# Fitting a minibinder to a YbjN domain protein

A phenylalanine sits on a helix of the YbjN domain-containing protein from Segatella hominis, its greasy ring surrounded by a mix of hydrophobic and charged neighbors. This patch was the target for a 74-residue minibinder. All structures and binding effects described here were computed, and none was observed in an experiment.

Target sequence: MEKNKQLVMKVLKDMGYEPELDSDQDIRLCVEMKRFYFFMPDDEEECYVNLVLPQFTDIKEGKEIIALAACNIITRDMKFLKVYVDKNHESVSASCEFIYTDEDSLRENIVNSMEVMGIVRTFYKRKCAELEN

Starting binder: MTPEEAEEMRRRAENNPELQARAERLRTFMSGIIGRDHLEVFAGIDEDGTAYLIITDKDGEVVTALEVSFSSLQ

Computed backbone of the complex, before any changes:
Amino acid sequence: MEKNKQLVMKVLKDMGYEPELDSDQDIRLCVEMKRFYFFMPDDEEECYVNLVLPQFTDIKEGKEIIALAACNIITRDMKFLKVYVDKNHESVSASCEFIYTDEDSLRENIVNSMEVMGIVRTFYKRKCAELEN
Amino acid sequence: MTPEEAEEMRRRAENNPELQARAERLRTFMSGIIGRDHLEVFAGIDEDGTAYLIITDKDGEVVTALEVSFSSLQ
Repeated sequence: MEKNKQLVMKVLKDMGYEPELDSDQDIRLCVEMKRFYFFMPDDEEECYVNLVLPQFTDIKEGKEIIALAACNIITRDMKFLKVYVDKNHESVSASCEFIYTDEDSLRENIVNSMEVMGIVRTFYKRKCAELEN
Repeated sequence: MTPEEAEEMRRRAENNPELQARAERLRTFMSGIIGRDHLEVFAGIDEDGTAYLIITDKDGEVVTALEVSFSSLQ
């Protein structure tokens, strides 16, 4: 396991999470029935994380335009967060990307990202409901 | 939640600087939505000692509550 992945695993465990490596050597963890992935580059000198909450909600048939509008509004109005319709147009995902310089900055970025990710589904669904009225 | 219950939860959290800082950061991250939807974000601790970041709408109704882990909570 690369040194940069080892540090992220350590910080997540120190924060009380239970991260694991999947078969592709990607870091994942489950919090409140949500599965998060921490994608990292192969270059162990690159201190970068793409934190993803994949497929956090489905897009009902005929609701693609509403989903796109809600994604745009949430991404525009919430810092740190990208929300997007998946390529198959069947679901919505969220991503927070960051770089870090040391263990403390890594921890701070994870705290902020996980808090924003913890509310994204609620505010996405709230915006969808508003747009349908 | 009644105004009295909300005040008590806020009071329990007012001397918790880490939780207050988290609430302020979440408030900053949501700044684009807060003004449009007239939301409020505050830190609270319930009767059992569980810490939350709480988001309410213009009528004071809870939109969502995010439980936060905090090693000093009882």

That phenylalanine is target Phe123. In the starting model, it was covered by binder Met30 from the second helix, Leu39 from a loop, and Ile55 and Val63 from the second and third strands. The second helix also ran along target Asp77 and Lys79, while its Arg22 paired with target Glu115. Each mutant was built on the current lead and compared with it.

## The second helix and the hydrophobic center

The first mutant, F29L/I33M/S71A/S72V, ranked higher than the starting design. On the second helix, Leu29 kept the phenylalanine's backbone hydrogen bond to target Lys79 and its contacts with Asn112 and Val116, adding Phe80 and Glu115. Ile33 had rested against target Asp77 and Met78; the longer, flexible Met33 reached Ile74, Phe123 and Lys127, and made a backbone hydrogen bond to Asp77. Loop residues Ala71 and Val72 only grazed the region around target Met15. Better filling of the center is a plausible explanation, though no edit was tested alone. All four were carried forward.

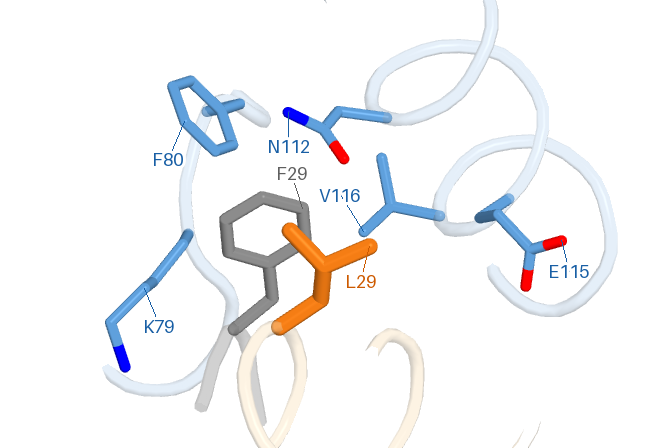
F29L beside target Lys79, Phe80, Asn112, Glu115 and Val116, with the old side chain in gray, the new one in orange and target residues in blue. The close-ups each come from a single predicted structure, whose polar contacts are dashed; some don't hold up in repeat predictions, and the text doesn't count them.

With L39R/I55H, computed binding went down sharply. Binder Leu39 had touched target Phe123, and Ile55 both Phe123 and Ile119. The mutant could not be placed reliably, so its contacts are unknown, but burying a charge and a polar ring against such greasy residues would probably be costly.

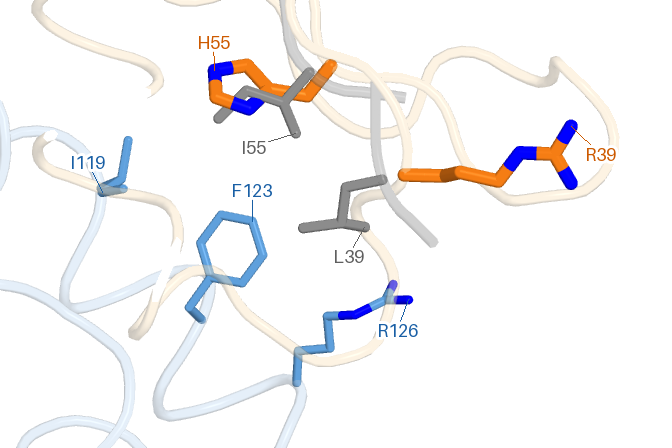
L39R/I55H laid onto the earlier design's pose, near target Ile119, Phe123 and Arg126.

R25K/L26V, on the second helix, also ranked far lower. Binder Arg25 had formed a salt bridge with target Glu108, hydrogen-bonded to Asn112 and leaned on Val111, while Leu26 only brushed Glu115 and Ile119. Again there was no trustworthy model of the complex. Valine's weaker preference for helices may have mattered, but the cause remained unresolved.

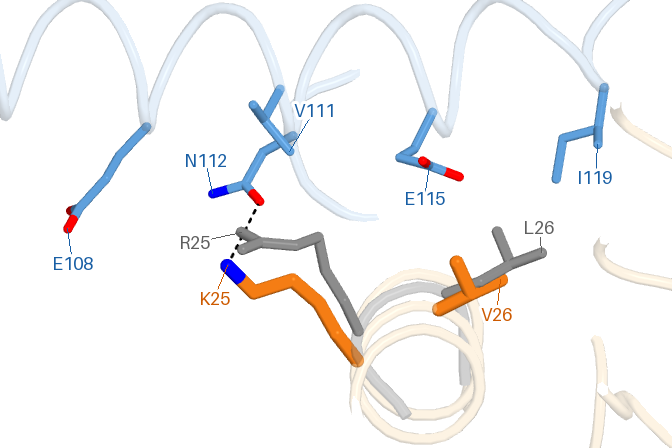
R25K/L26V with target Glu108, Val111, Asn112, Glu115 and Ile119.

G35E/V63I was predicted to be beneficial and became the current lead. Binder Ile63 met the same target residues as the valine, Phe123 and Arg126, with a slightly larger side chain. Position 35 made no lasting contact as glycine or glutamate, and binder Asp37 lost its salt bridge to Arg126. The contacts did not explain the gain well; replacing glycine may have steadied the second helix.

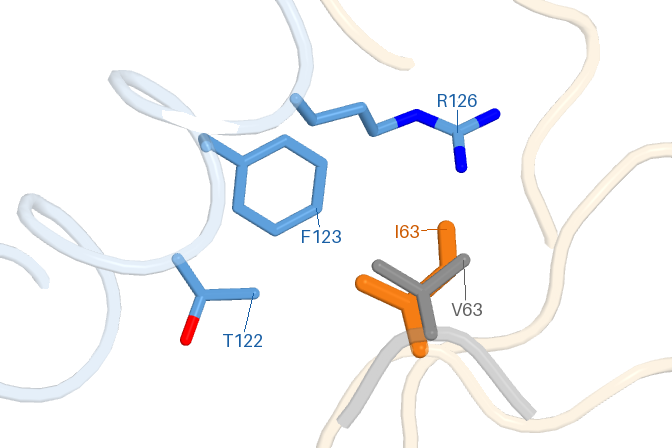
V63I next to target Thr122, Phe123 and Arg126.

Predicted affinity rose again with R25Q/T28Y. Binder Gln25 gave up the salt bridge to target Glu108 and the contact with Val111, yet stayed against Asn112 and kept that hydrogen bond. A positive charge was evidently not required here. Tyr28 preserved the threonine's backbone hydrogen bond and contact with target Lys79, and its ring may have offered a broader surface for the lysine's long chain. Both edits stayed.

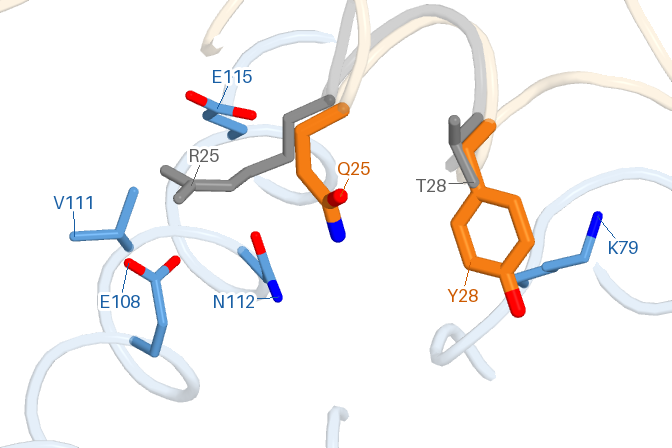
R25Q/T28Y alongside target Lys79, Glu108, Val111, Asn112 and Glu115.

## The charged rim and the third strand

R22L/L26I/L66Y/E67R was predicted to diminish binding greatly. Binder Arg22 had bridged to target Glu115, hydrogen-bonded to Asn112 and touched Val111; leucine barely reached Glu115. Ile26 settled against that glutamate but could not pair with its charge. On the third strand, Tyr66 lost the leucine's close fit with Glu115 and Gly118, while Arg67 removed a negative charge near target Glu32 without finding a partner. The losses at 22 and 66 were the likeliest causes.

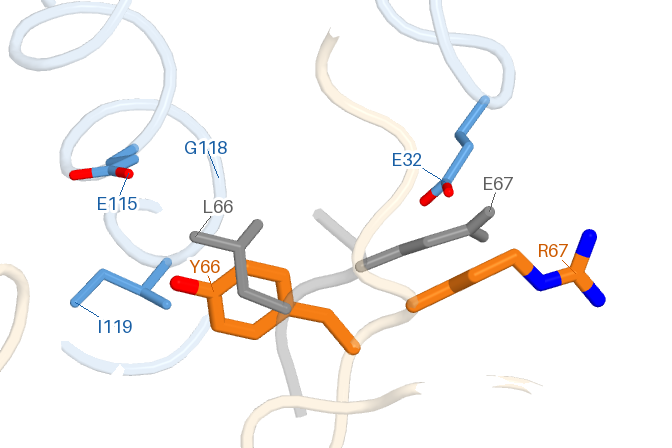
L66Y/E67R near target Glu32, Glu115, Gly118 and Ile119.

D37W/A71F ranked lower than the current lead. Binder Trp37 traded a salt bridge with target Lys127 for contacts with Ile73, Ile74, Phe123 and Lys127, plus a hydrogen bond to Asp77. However, binder Met33 lost touch with Ile74 and Lys127, suggesting that the tryptophan took over surface already in use. In the loop, Phe71 lay against target Tyr17, whereas the alanine had by then settled on Met15.

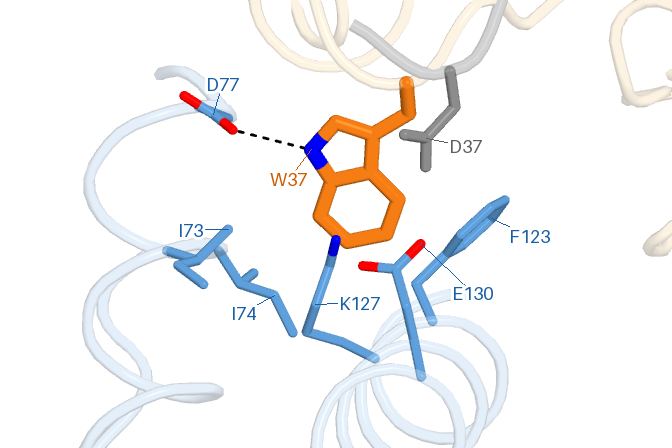
D37W among target Ile73, Ile74, Asp77, Phe123, Lys127 and Glu130.

Computed binding went down with Y28F/I63Y. Binder Phe28 kept the tyrosine's interactions with target Lys79, and Tyr63 met Phe123 and Arg126 just as isoleucine had. Elsewhere, binder Thr64 gained contact with Ile119 and Thr122, while Ala71 left Met15. These shifts gave no clear reason for the decline, although a ring may be too bulky at 63.

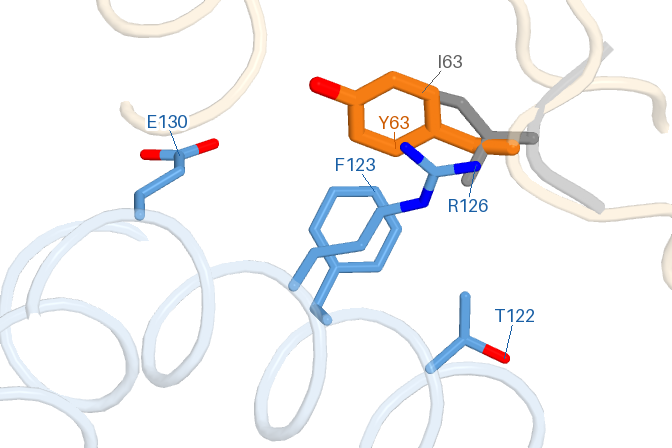
I63Y facing target Thr122, Phe123, Arg126 and Glu130.

N16H/E67R/S69P was predicted to boost binding, and all three edits entered the current lead. Binder Glu67 had sat near target Glu32, so switching to arginine plausibly relieved repulsion, even though it only skimmed that residue. Its earlier appearance in a much poorer mutant showed how companions can obscure an edit's effect. Pro69 lightly touched target Met15, as serine had, and also Tyr17, and it may have stiffened its loop. Loop position 16 stayed clear of the target, while binder Leu66 picked up Ile119.

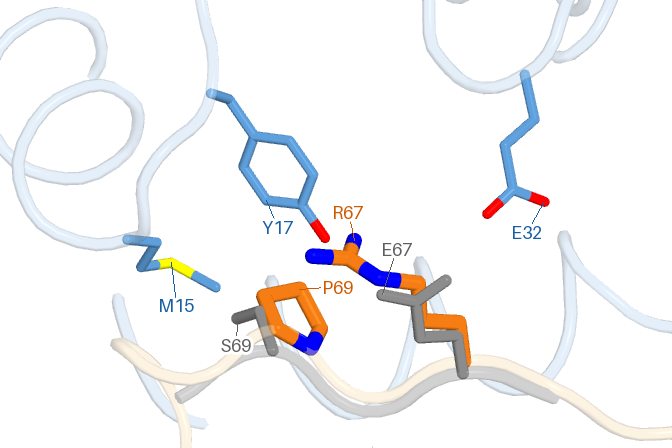
E67R/S69P near target Met15, Tyr17 and Glu32.

## Around target Asp77, Glu115 and Phe123

The mutant S31Q/G32Y/I63Y ranked lower. Binder Gln31 retained the serine's hydrogen bond to target Lys79. Gly32 had made a backbone hydrogen bond to target Asp77, which tyrosine replaced with packing against Asp77 and Lys79. A side chain here may interfere with the close approach of the two backbones. Tyr63 again kept the isoleucine's partners, so it could have shared the blame.

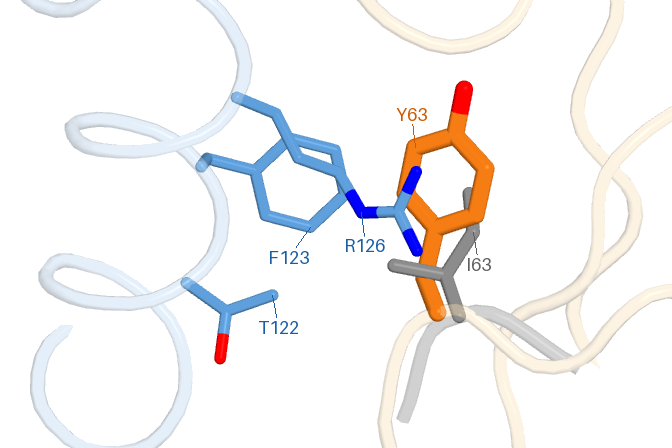
I63Y with target Thr122, Phe123 and Arg126.

Predicted affinity fell with R22Q/I63L. In the current lead, binder Arg22 formed salt bridges with both target Glu108 and Glu115, besides its interactions with Val111 and Asn112. The shorter, neutral glutamine made only glancing contact with Val111 and Glu115. Since Leu63 still met Phe123 and Arg126, the missing arginine was the more obvious suspect.

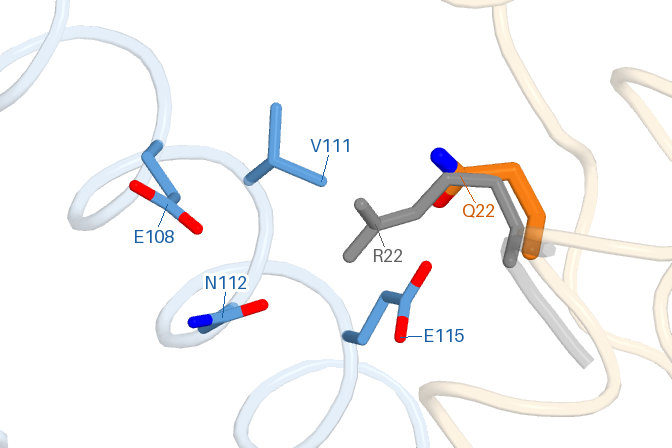
R22Q opposite target Glu108, Val111, Asn112 and Glu115.

I55L/L66R was predicted to be deleterious. Binder Leu55 held on to target Phe123 but lost Ile119. Arg66 gained a salt bridge to target Glu32 and a hydrogen bond to the Gly118 backbone, and still lay against Gly118 and Ile119. It also left Glu115 and brought its charge close to target Lys34. The new polar interactions apparently did not offset those costs.

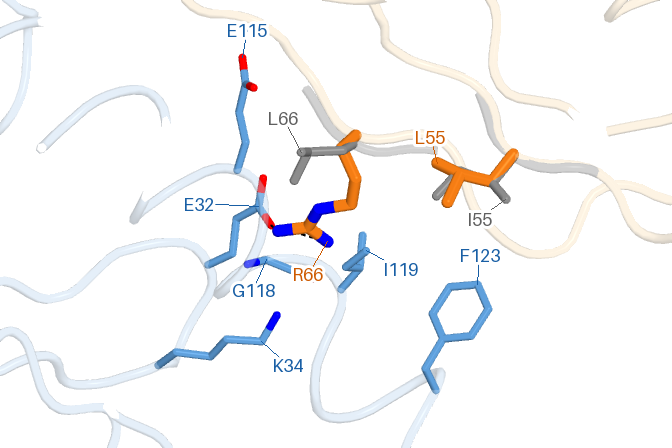
I55L/L66R with target Glu32, Lys34, Glu115, Gly118, Ile119 and Phe123.

R22E/L29Y/I55L/L66F ranked far below the current lead. Binder Glu22 replaced the arginine's salt bridges with a like charge beside target Glu115, probably a major penalty. Tyr29 kept the leucine's contacts, added target Phe80 and hydrogen-bonded to Asn112, but binder Gln25 lost its own bond to that asparagine. Leu55 retained both Ile119 and Phe123 this time, while Phe66 lost contact with Gly118.

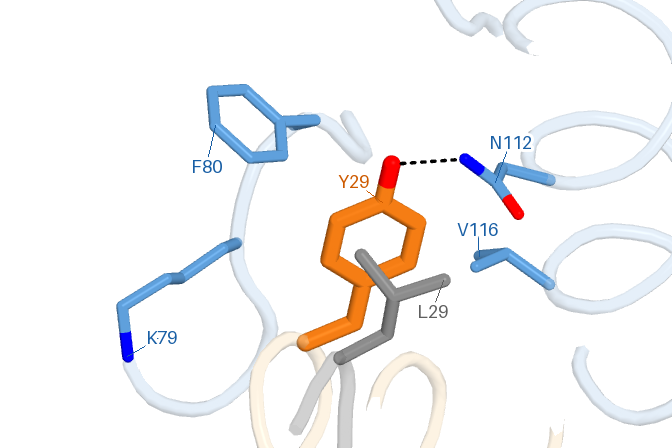
L29Y beside target Lys79, Phe80, Asn112 and Val116.

M33L/I63V was predicted to be roughly neutral, so the current lead stayed. Binder Leu33 reproduced the methionine's contacts with target Ile74, Asp77, Met78 and Phe123, including the backbone hydrogen bond, and missed only Lys127. Val63 kept Phe123 and Arg126. Both positions seemed to tolerate these modest aliphatic swaps, which also cautioned against crediting Ile63 for the earlier gain.

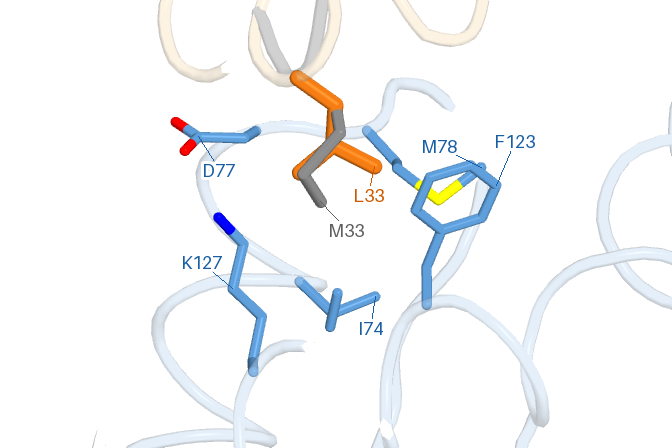
M33L among target Ile74, Asp77, Met78, Phe123 and Lys127.

## The acidic patch and the binder's tail

With R22F/A71Y, computed binding went down. Binder Phe22 rested on target Glu115 but had none of the arginine's salt bridges or its hydrogen bond. Tyr71 extended the alanine's contact with target Met15 to Tyr17 and Val111. Meanwhile, binder Ile55 lost Ile119 and Leu66 lost Glu115, so the added surface at the edge came with looser packing near the center.

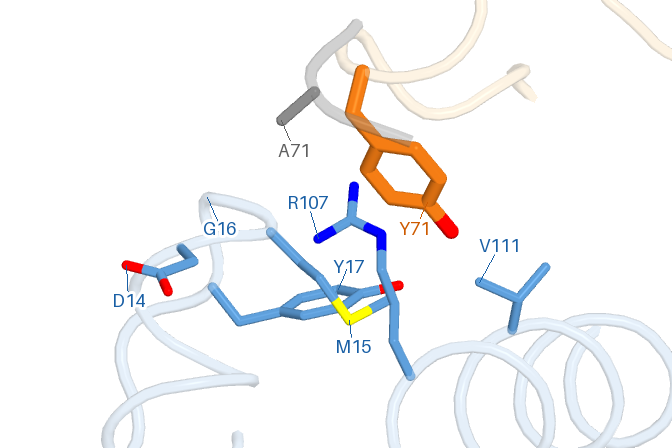
A71Y near target Asp14, Met15, Gly16, Tyr17, Arg107 and Val111.

R22K/Q25N/G32S/R67N ranked lower as well. Binder Lys22 preserved the salt bridge to target Glu115 but lost Glu108, Val111 and Asn112, suggesting that charge alone could not reproduce the arginine's network. Asn25 still hydrogen-bonded to Asn112 without lying against it. Ser32 touched target Asp77 but lacked the glycine's backbone bond, and Asn67, like the arginine, scarcely reached target Glu32. Several small losses may have added up.

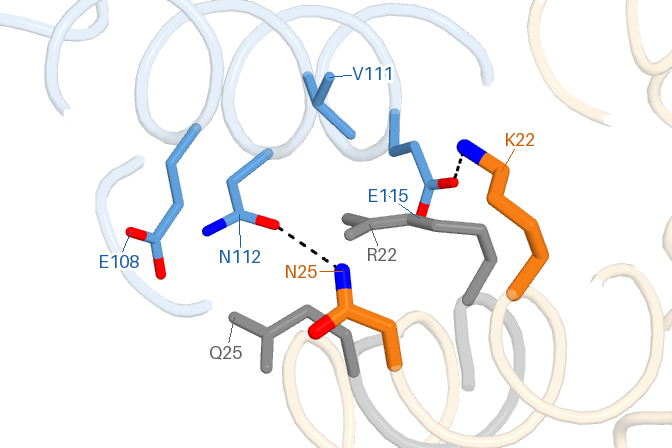
R22K/Q25N opposite target Glu108, Val111, Asn112 and Glu115.

## The whole interface

The best design was the lead established by N16H/E67R/S69P, which also carried F29L/I33M/S71A/S72V, G35E/V63I and R25Q/T28Y. It ranked far higher than the start, and its interface was modelled with confidence.

Final binder: MTPEEAEEMRRRAENHPELQARAEQLRYLMSGMIERDHLEVFAGIDEDGTAYLIITDKDGEVITALRVPFAVLQ

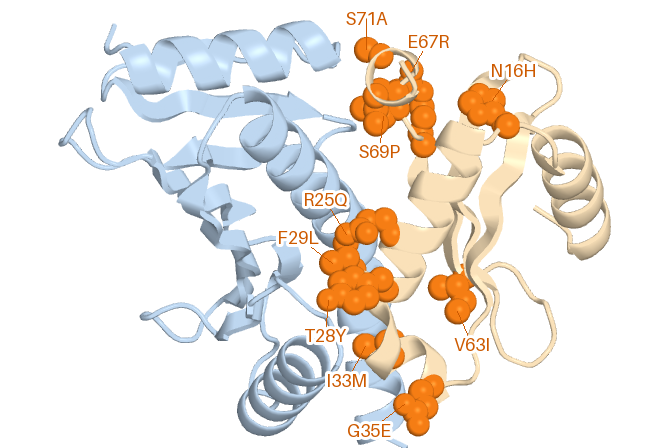
The final complex, with the target in pale blue, the binder in pale orange and side chains that differ from the start as orange spheres.

Every mutant combined edits, so preferences at single positions remain inferences. The predictions favor an aliphatic cover over target Ile119 and Phe123: binder Met30, Leu39 and Ile55, methionine or leucine at 33, isoleucine or valine at 63, and Leu66. Leu29 extends that cover to target Val116.

Around this center, they favor binder Arg22 spanning target Glu108 and Glu115, Gln25 bonding to Asn112, Tyr28 against Lys79, and Gly32 close to Asp77. Arginine at 67 appears preferable to an acid near target Glu32, and small Ala71 fits beside Met15.

The predictions argue against polar or charged residues at 39 and 55, a side chain at 32, and bulky rings at 37, 63, 66 or 71. They also caution against replacing Arg22, especially with an acid, since every mutant that changed it ranked lower.